Interviewer: The target is an anaerobic benzoate catabolism transcriptional regulator from Eubacteriales, or possibly one domain of it. Its sequence is: MIVSEAKKIGMQIQIARKKRQLSQADLAQMVDLTPKYLSMIECGTKTPKLETLISIANALETDANSLLAGVLNTSSVVESAFFSDVIDKYQELSKRQQEKVLRLLNALITEELHEN

The starting minibinder is: PSPKEQLKELAELAPNSELEDIHNAILGALDPEEEEGEGEVTEEDNEAYFRAAMESVEEELASARESGDEASIEYALTLMRLGREAWAEKLAQ

A model of the two together, with the target as the first chain:
């Protein structure tokens, strides 16, 4: 079965909304949409404009890559749930700690990419 | 009472959030054409929305039958019947 890009985006919005335990009316109010229009976005009969997608992402405290899962490059999307948790933790770090983590991560990735 | 009025009364009895969302979608599709902040909602849009909602309730019915959730089975069947009746009534106008 082929799932449209609009449906994939809508599914991710719904998942994120329910994780926050928000009703469609709650989220619609937060982003200045009618509950019907938000519902149409979630079921894929309407695609949100960029401004609306940004507003939704901010209201749900998630990033656009999470909401675009499945419509973006597979490598950026599929691992996003795990990386989203890691990124949240990373963002709590100081700048110095962030630099250290990135250096260690780069070193580990470089080691895994070992050339023959 | 009309199928639409029966749907409105039934909405408060939704056994879970999935069926509640679908129920509200069906009620929304029955509303007339309107302008929304991002653009126009046409009757073609409402029809697609209704069809998507009916597909979703069929999926929820299948899930409820698989789990033996009798309340959800009864709710989903009633929602499907009233939704189709209300949609047919809308088209007859």
């Amino acid at each position: 079965m082929i799932v449209s890009e609009a449906k994939k985006i809508g599914m991710q919005i719904q998942i994120a909304r329910k994780k926050r335990q928000l009703s469609q009316a709650d989220l619609a109010q937060m982003v200045d949409l009618t509950p019907k229009y938000l519902s149409m976005i979630e079921c894929g009969t309407k695609t949100p404009k960029l401004e609306t997608l940004i507003s939704i992402a901010n209201a749900l405290e998630t990033d656009a890559n999470s909401l675009l899962a499945g419509v973006l490059n597979t490598s950026s999307v599929v691992e996003s749930a795990f990386f989203s948790d890691v990124i949240d933790k990373y963002q709590e770090l100081s700048k110095r700690q962030q630099e250290k983590v990135l250096r260690l991560l780069n070193a580990l990735i470089t080691e895994e990419l070992h050339e023959n | 009472p009309s199928p639409k009025e029966q749907l409105k009364e039934l909405a408060e009895l939704a056994p879970n959030s999935e069926l509640e969302d679908i129920h509200n979608a069906i009620l929304g599709a029955l509303d007339p054409e309107e302008e929304e902040g991002e653009g126009e909602v046409t009757e073609e849009d409402n029809e697609a929305y209704f069809r998507a909602a009916m597909e979703s309730v069929e999926e929820e019915l299948a899930s409820a039958r698989e789990s033996g959730d009798e309340a959800s089975i009864e709710y989903a069947l009633t929602l499907m019947r009233l939704g189709r009746e209300a949609w047919a009534e809308k088209l007859a106008q």

Where does the binder sit?

Designer: Across the target's basic R17 and K18, a largely nonpolar patch around Y37, M40 and C43, and neighbouring polar residues including T34, K36, K46 and K49. All structures and outcomes here are computed predictions, not laboratory measurements.

Interviewer: Is predicted binding tighter or looser after changing the binder's S to G at position 17 and Y to D at position 49?

Designer: S17 grazes target K18, while Y49 rests against target K36, S39, M40 and C43 and hydrogen bonds to S39. Binding is predicted to be far looser, and no reliable pose emerges. A charge on the nonpolar patch is a plausible cause, though glycine could also unsettle its helix.

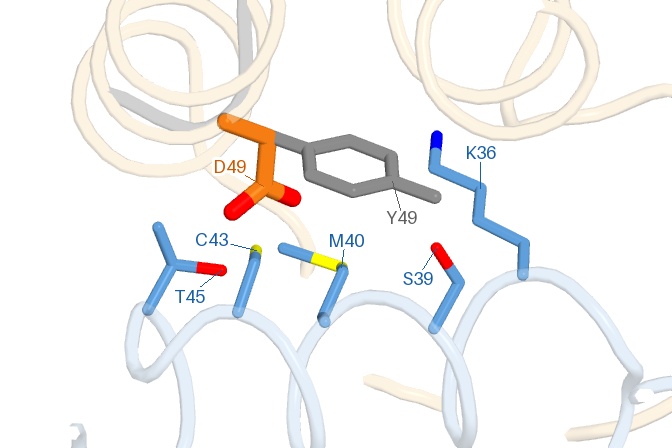
Y to D at position 49, overlaid on the earlier pose, with the old side chain gray, the new one orange and target residues including M40 and C43 blue. Each close-up shows one of several predicted models, with close polar atoms joined by dashes; the description keeps to bonds found in a majority of the models.

Interviewer: Might a mutant with D to Y at position 21 and E to D at position 34 be expected to bind more poorly?

Designer: D21 forms salt bridges with target R17 and K18, touches Q24 and lies near the like-charged E42. Binder E34 only brushes target K36. Yes, much poorer binding is expected. The binder cannot be placed with confidence, perhaps because those salt bridges need an acid.

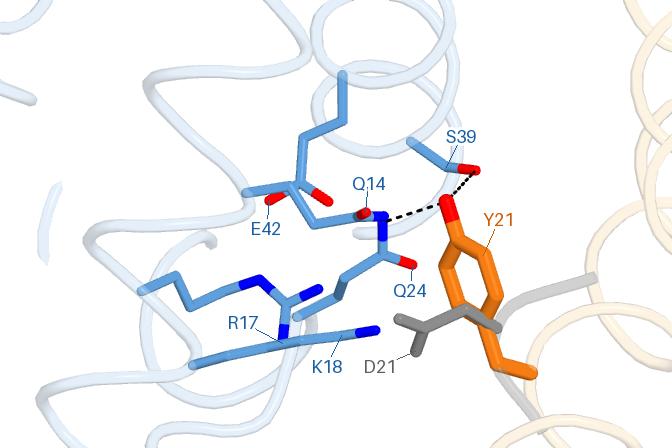
D to Y at position 21, with target R17, K18, Q24 and E42.

Interviewer: Could you say whether N to E at position 46 with Y to W at position 49 is favourable?

Designer: N46 hydrogen bonds to target K36, and Y49 covers the patch around target M40. The prediction is unfavourable. W49 keeps tyrosine's contacts and adds target T45, but E46 has no stable partner. Binder D21 also loses its bridge to target K18, and G28 its backbone bond to target K36, so the larger ring may be displacing the binder.

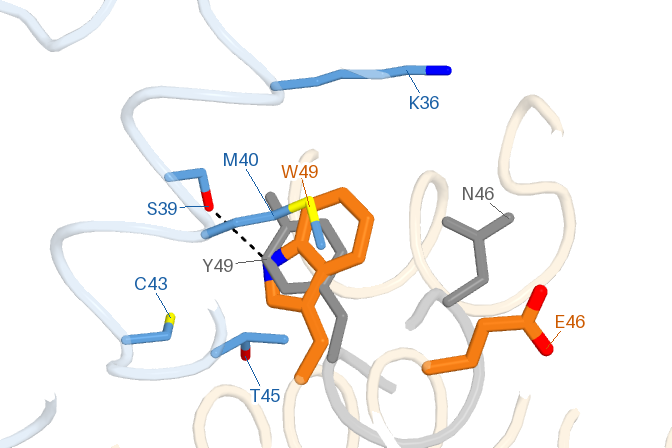
Y to W at position 49 and N to E at position 46, with target K36, M40 and T45.

Interviewer: Take S to T at position 17, E to D at 18, V to E at 41 and K to R at 90. Could they weaken the interaction?

Designer: S17 grazes target K18, E18 pairs with that lysine, V41 nestles against target Y37 and M40, and K90 has no lasting contact. Yes, they are predicted to weaken it. Only position 41 changes partners, trading its packing for a salt bridge to target K36. That suggests the nonpolar contact is worth more.

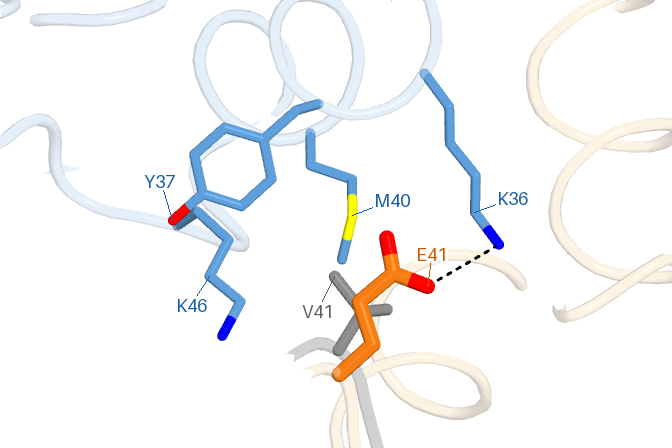
V to E at position 41, with target K36, Y37 and M40.

Interviewer: How do A to S at position 25 and N to A at position 46 look for binding?

Designer: A25 just reaches target S39, and N46 bonds to target K36. Very poor: predicted binding deteriorates sharply, leaving no dependable pose. Losing the asparagine's hydrogen bond may matter, but its effect cannot be separated from the serine's.

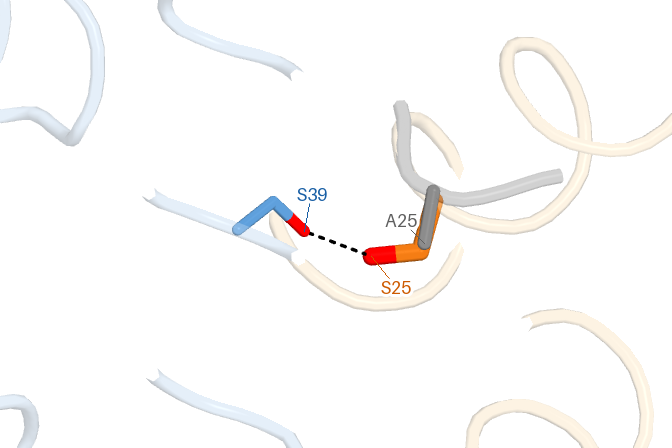
A to S at position 25, with target S39.

Interviewer: Is modelled binding tighter or looser after Y to L at position 49 alone?

Designer: The tyrosine spans target K36, S39, M40 and C43. Tighter, by prediction, so this mutant becomes the parent, the design that further mutations build on. L49 touches only M40 and C43, and binder A48 settles against target T45. A compact hydrophobic side chain seems to suit these sulfur-containing residues well enough to make the bond to S39 dispensable.

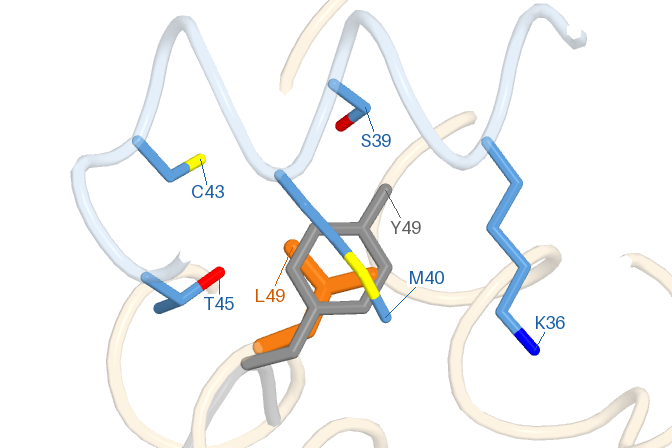
Y to L at position 49, with target S39, M40, C43 and T45.

Interviewer: Might a mutant with A to E at position 25 and A to D at position 52 be predicted to bind more poorly?

Designer: A25 lightly touches target S39, and A52 skims target C43 and T45. Yes, far poorer binding is expected. E25 hydrogen bonds to target Q24 and D52 pairs with target K7, but contacts to target K18, Y37 and K46 are lost elsewhere. Fitting acids into these small spaces probably costs more than their new bonds return.

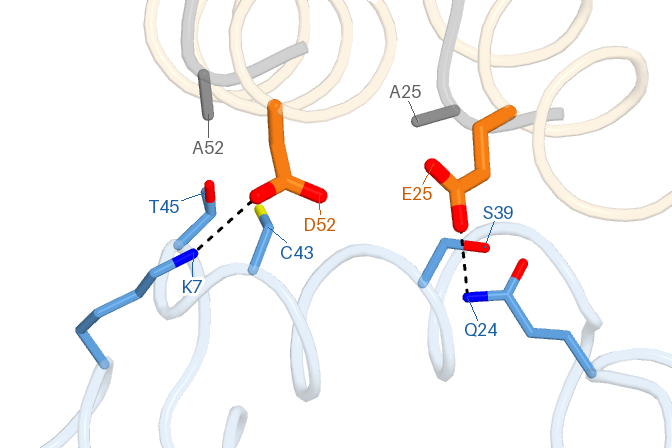
A to D at position 52 and A to E at position 25, with target K7, Q24, S39 and C43.

Interviewer: Is it favourable to combine D to P at position 21, E to Y at 40, N to S at 46 and A to V at 52?

Designer: D21 bridges to target R17 and K18, and N46 bonds to target K36. E40 makes faint contact with target K46, as A52 does with target C43 and T45. No, it is computed to be strongly unfavourable, without a trustworthy pose. Proline removes the charge and may distort the helix, though any of the four could contribute.

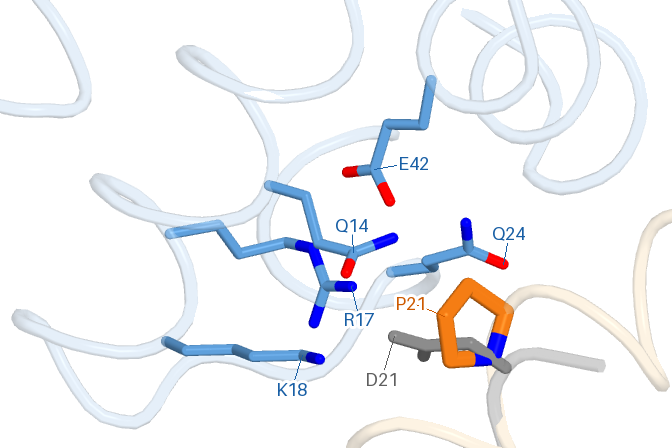
D to P at position 21, with target R17, K18 and Q24.

Interviewer: Could E to D at position 36 and G to P at position 37 weaken the interaction?

Designer: E36 leans on target T34, while G37, in a loop, has no regular partner. Unlikely; they are predicted to strengthen it, and both enter the parent. D36 lies against target L33, T34 and Y37, bonding to the side chain and backbone of T34, and P37 meets target D32. Binder P32 and E34 gain hydrogen bonds to target K36 and T34, respectively. The shorter acid may fit more closely while proline steadies the loop.

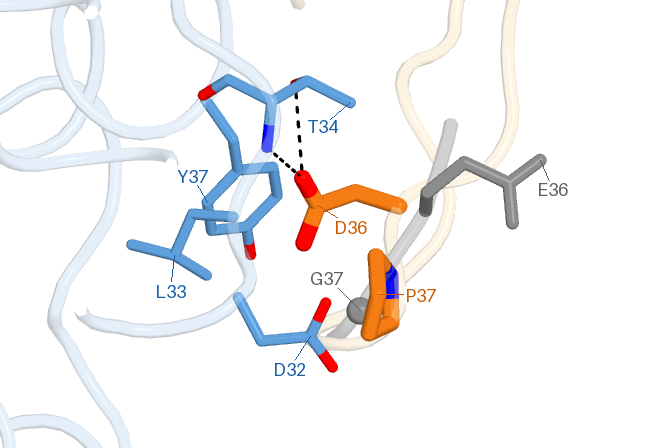
E to D at position 36 and G to P at position 37, with target D32, L33, T34 and Y37.

Interviewer: How does this set look: E to V at position 18, E to M at 35, V to I at 41 and L to Y at 49?

Designer: E18 pairs with target K18, E35 brushes target T34, and V41 and L49 cover the nonpolar patch. Poor; modelled binding deteriorates. V18 loses the salt bridge and M35 finds no steady contact, although I41 adds target K36 and Y49 recovers its broad footprint. Both the missing charge and the return of tyrosine plausibly hurt.

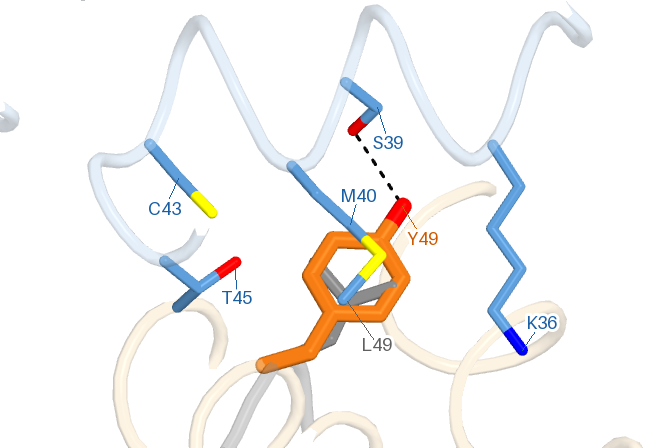
L to Y at position 49, with target K36, S39, M40 and C43.

Interviewer: Tighter or looser predicted binding after D to Y at position 21 and G to L at position 28?

Designer: D21 holds target R17 and K18, and G28's backbone bonds to target K36. Far looser, in the prediction. Y21 touches target Q14, Q24, E42 and C43, bonding to Q14, and L28 adds packing against target K36. These gains apparently cannot replace the salt bridges, which fits the earlier mutant carrying Y21.

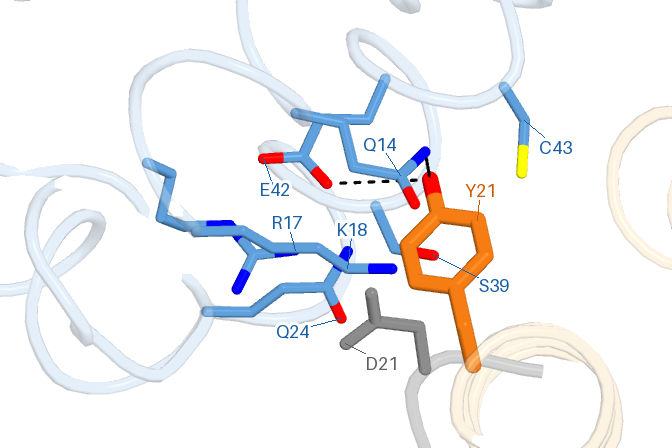
D to Y at position 21, with target Q14, R17, K18 and E42.

Interviewer: Might a mutant pairing E to W at position 34 with D to L at position 36 be expected to bind more poorly?

Designer: Both acids hydrogen bond to target T34. Yes, much poorer binding is expected. W34 has no persistent contact, L36 retains only target Y37, and binder E38 loses its backbone bonds with target K49. This edge seems to need hydrogen bond acceptors more than hydrophobic bulk.

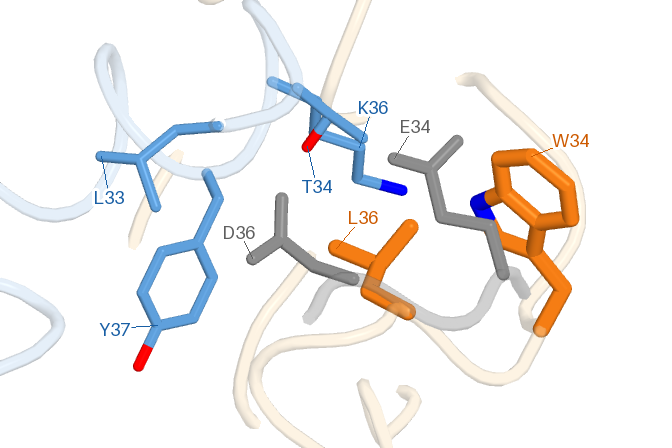
D to L at position 36 and E to W at position 34, with target L33, T34 and Y37.

Interviewer: Could you say whether E to K at position 40 with L to A at position 49 is favourable?

Designer: E40's backbone bonds to target K46, and L49 sits against target M40 and C43. No, it is predicted to be unfavourable. K40 keeps the backbone bond, but A49 reaches only M40, and binder A48 leaves target T45. Alanine is probably too small, and placing lysine near a target lysine may add a cost.

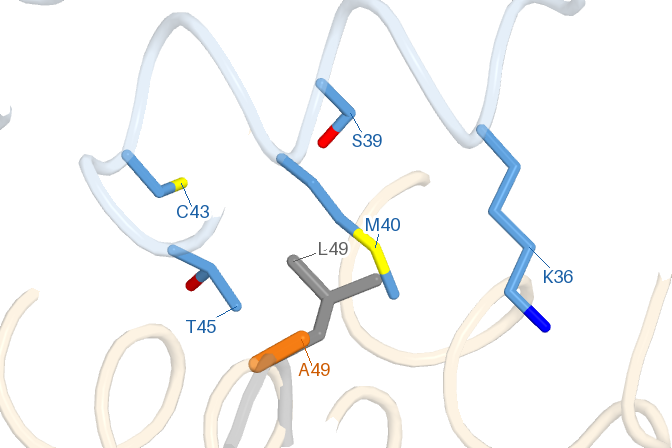
L to A at position 49, with target M40, C43 and T45.

Interviewer: Consider G to F at position 28, D to S at 31, E to P at 40 and S to M at 56. Could they weaken the interaction?

Designer: G28 and E40 make backbone bonds to target K36 and K46, respectively; D31 grazes target K36, and S56 has no consistent partner. Unlikely; the interaction is expected to strengthen, and all four join the parent. F28 keeps its backbone bond and covers target P35, K36 and S39. S31 bonds to that lysine through backbone and side chain, and M56 reaches target C43. Together these probably outweigh the backbone bond that P40 gives up.

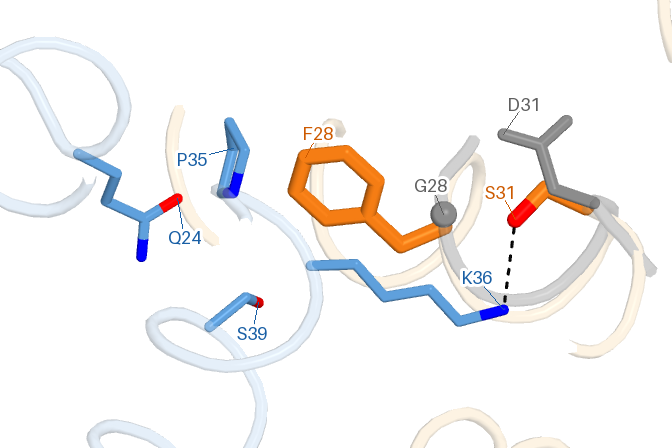
G to F at position 28 and D to S at position 31, with target P35, K36 and S39.

Interviewer: How does M to I at position 56 look?

Designer: M56 rests on target C43. Unremarkable, with predicted binding about unchanged, so the parent keeps methionine. I56 makes the same contact, suggesting either hydrophobic residue serves. A new salt bridge from binder E59 to target K7 brings no evident benefit.

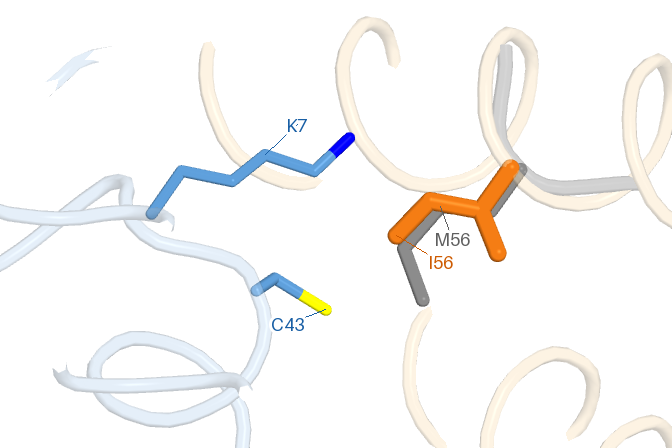
M to I at position 56, with target K7 and C43.

Interviewer: Is computed binding tighter or looser after G to Y at position 39?

Designer: G39 hardly reaches target Y37. Neither, really, according to the prediction, and the parent stands. Y39 lies against target L33 and Y37, but binder E34 loses its hold on target T34 and K36. Gain and loss may cancel.

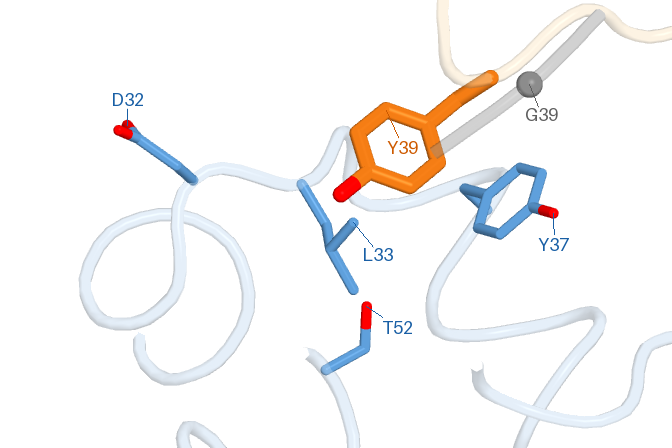
G to Y at position 39, with target L33 and Y37.

Interviewer: Might the mutant with A to Q at position 52 be predicted to bind more poorly?

Designer: A52 skims target C43 and T45. No; binding is expected to be similar, and alanine stays. Q52 contacts both more fully, so there seems to be room for a longer neutral side chain but little reward.

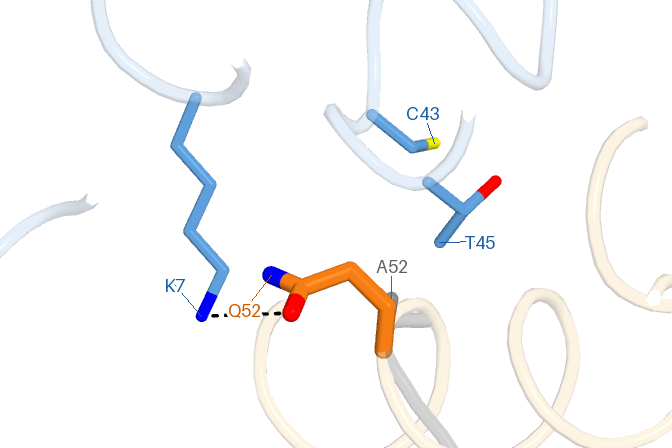
A to Q at position 52, with target C43 and T45.

Interviewer: Is N to S at position 24 with A to L at position 48 favourable?

Designer: N24 brushes target Q24, and A48 sits against target T45. The prediction is neutral, so neither is kept. S24 and L48 have the same partners as before, which may be why their size matters little.

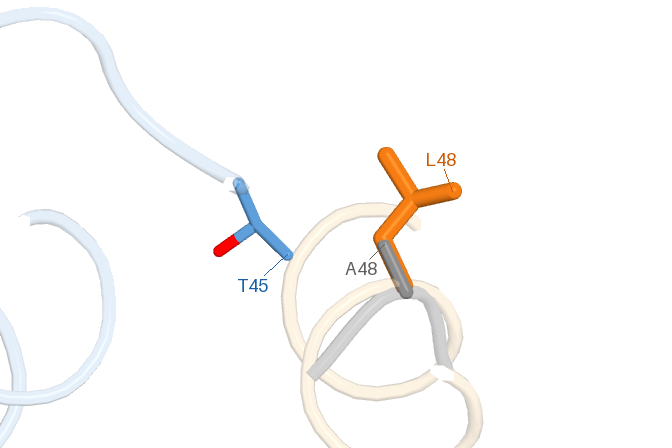
A to L at position 48, with target T45.

Interviewer: Could D to M at position 45 weaken the interaction?

Designer: D45 lies along target K46 and forms a salt bridge with it. Yes, a weaker interaction is predicted. M45 turns to target M40 instead, and binder E34 loses its packing against target T34. The charge pair appears more useful here than extra hydrophobic contact.

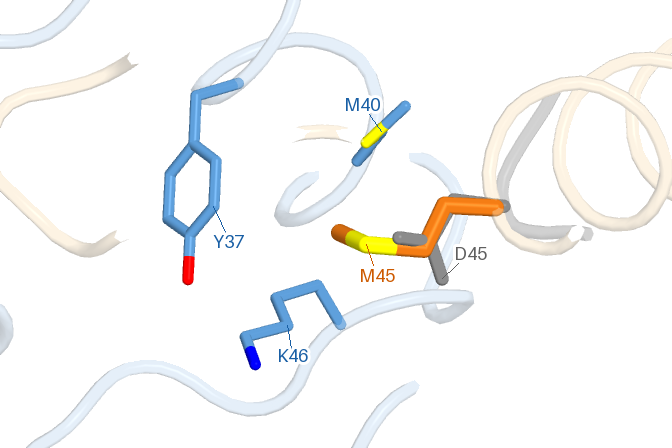
D to M at position 45, with target M40 and K46.

Interviewer: Which design comes out best overall?

Designer: The parent carrying F28, S31, D36, P37, P40, L49 and M56. It is predicted to bind far better than the start, with a confidently modelled interface. Its sequence is: PSPKEQLKELAELAPNSELEDIHNAILFALSPEEEDPEGPVTEEDNEALFRAAMEMVEEELASARESGDEASIEYALTLMRLGREAWAEKLAQ

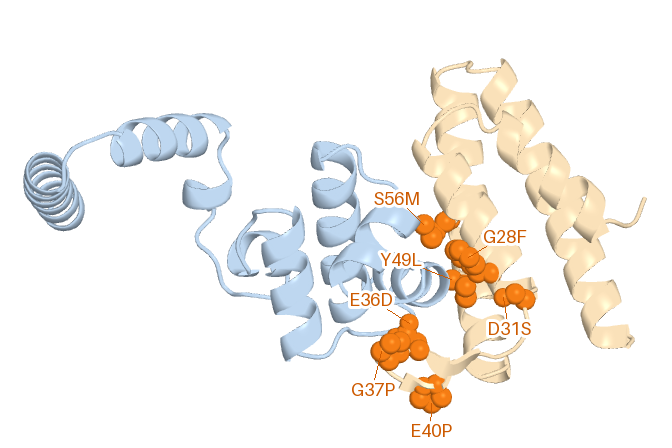
The whole final complex, with the target pale blue, the binder pale orange and side chains that differ from the start as orange spheres.

Interviewer: What does this target want from a binder?

Designer: The predictions favour acids facing its basic residues: binder E18 and D21 at target K18 and R17, and binder D45 at target K46. They favour medium-sized hydrophobic residues, V41 and L49, over target Y37, M40 and C43, with methionine or isoleucine at binder position 56. Hydrogen bonds complete the interface: E34 and D36 to target T34, E38 to target K49 and T52, and S31 and N46 to target K36. Binder F28 and P37 add packing, though each is favoured only as part of a group.

The predictions argue against removing those salt bridges, putting acids at binder positions 41 or 49 or at 25 and 52 together, making 49 aromatic or tiny, and replacing the partners of target T34 with hydrophobic residues. Every mutant lacking N46 also fares worse, though each carries other mutations. Added contacts tend not to help when they displace well-matched ones.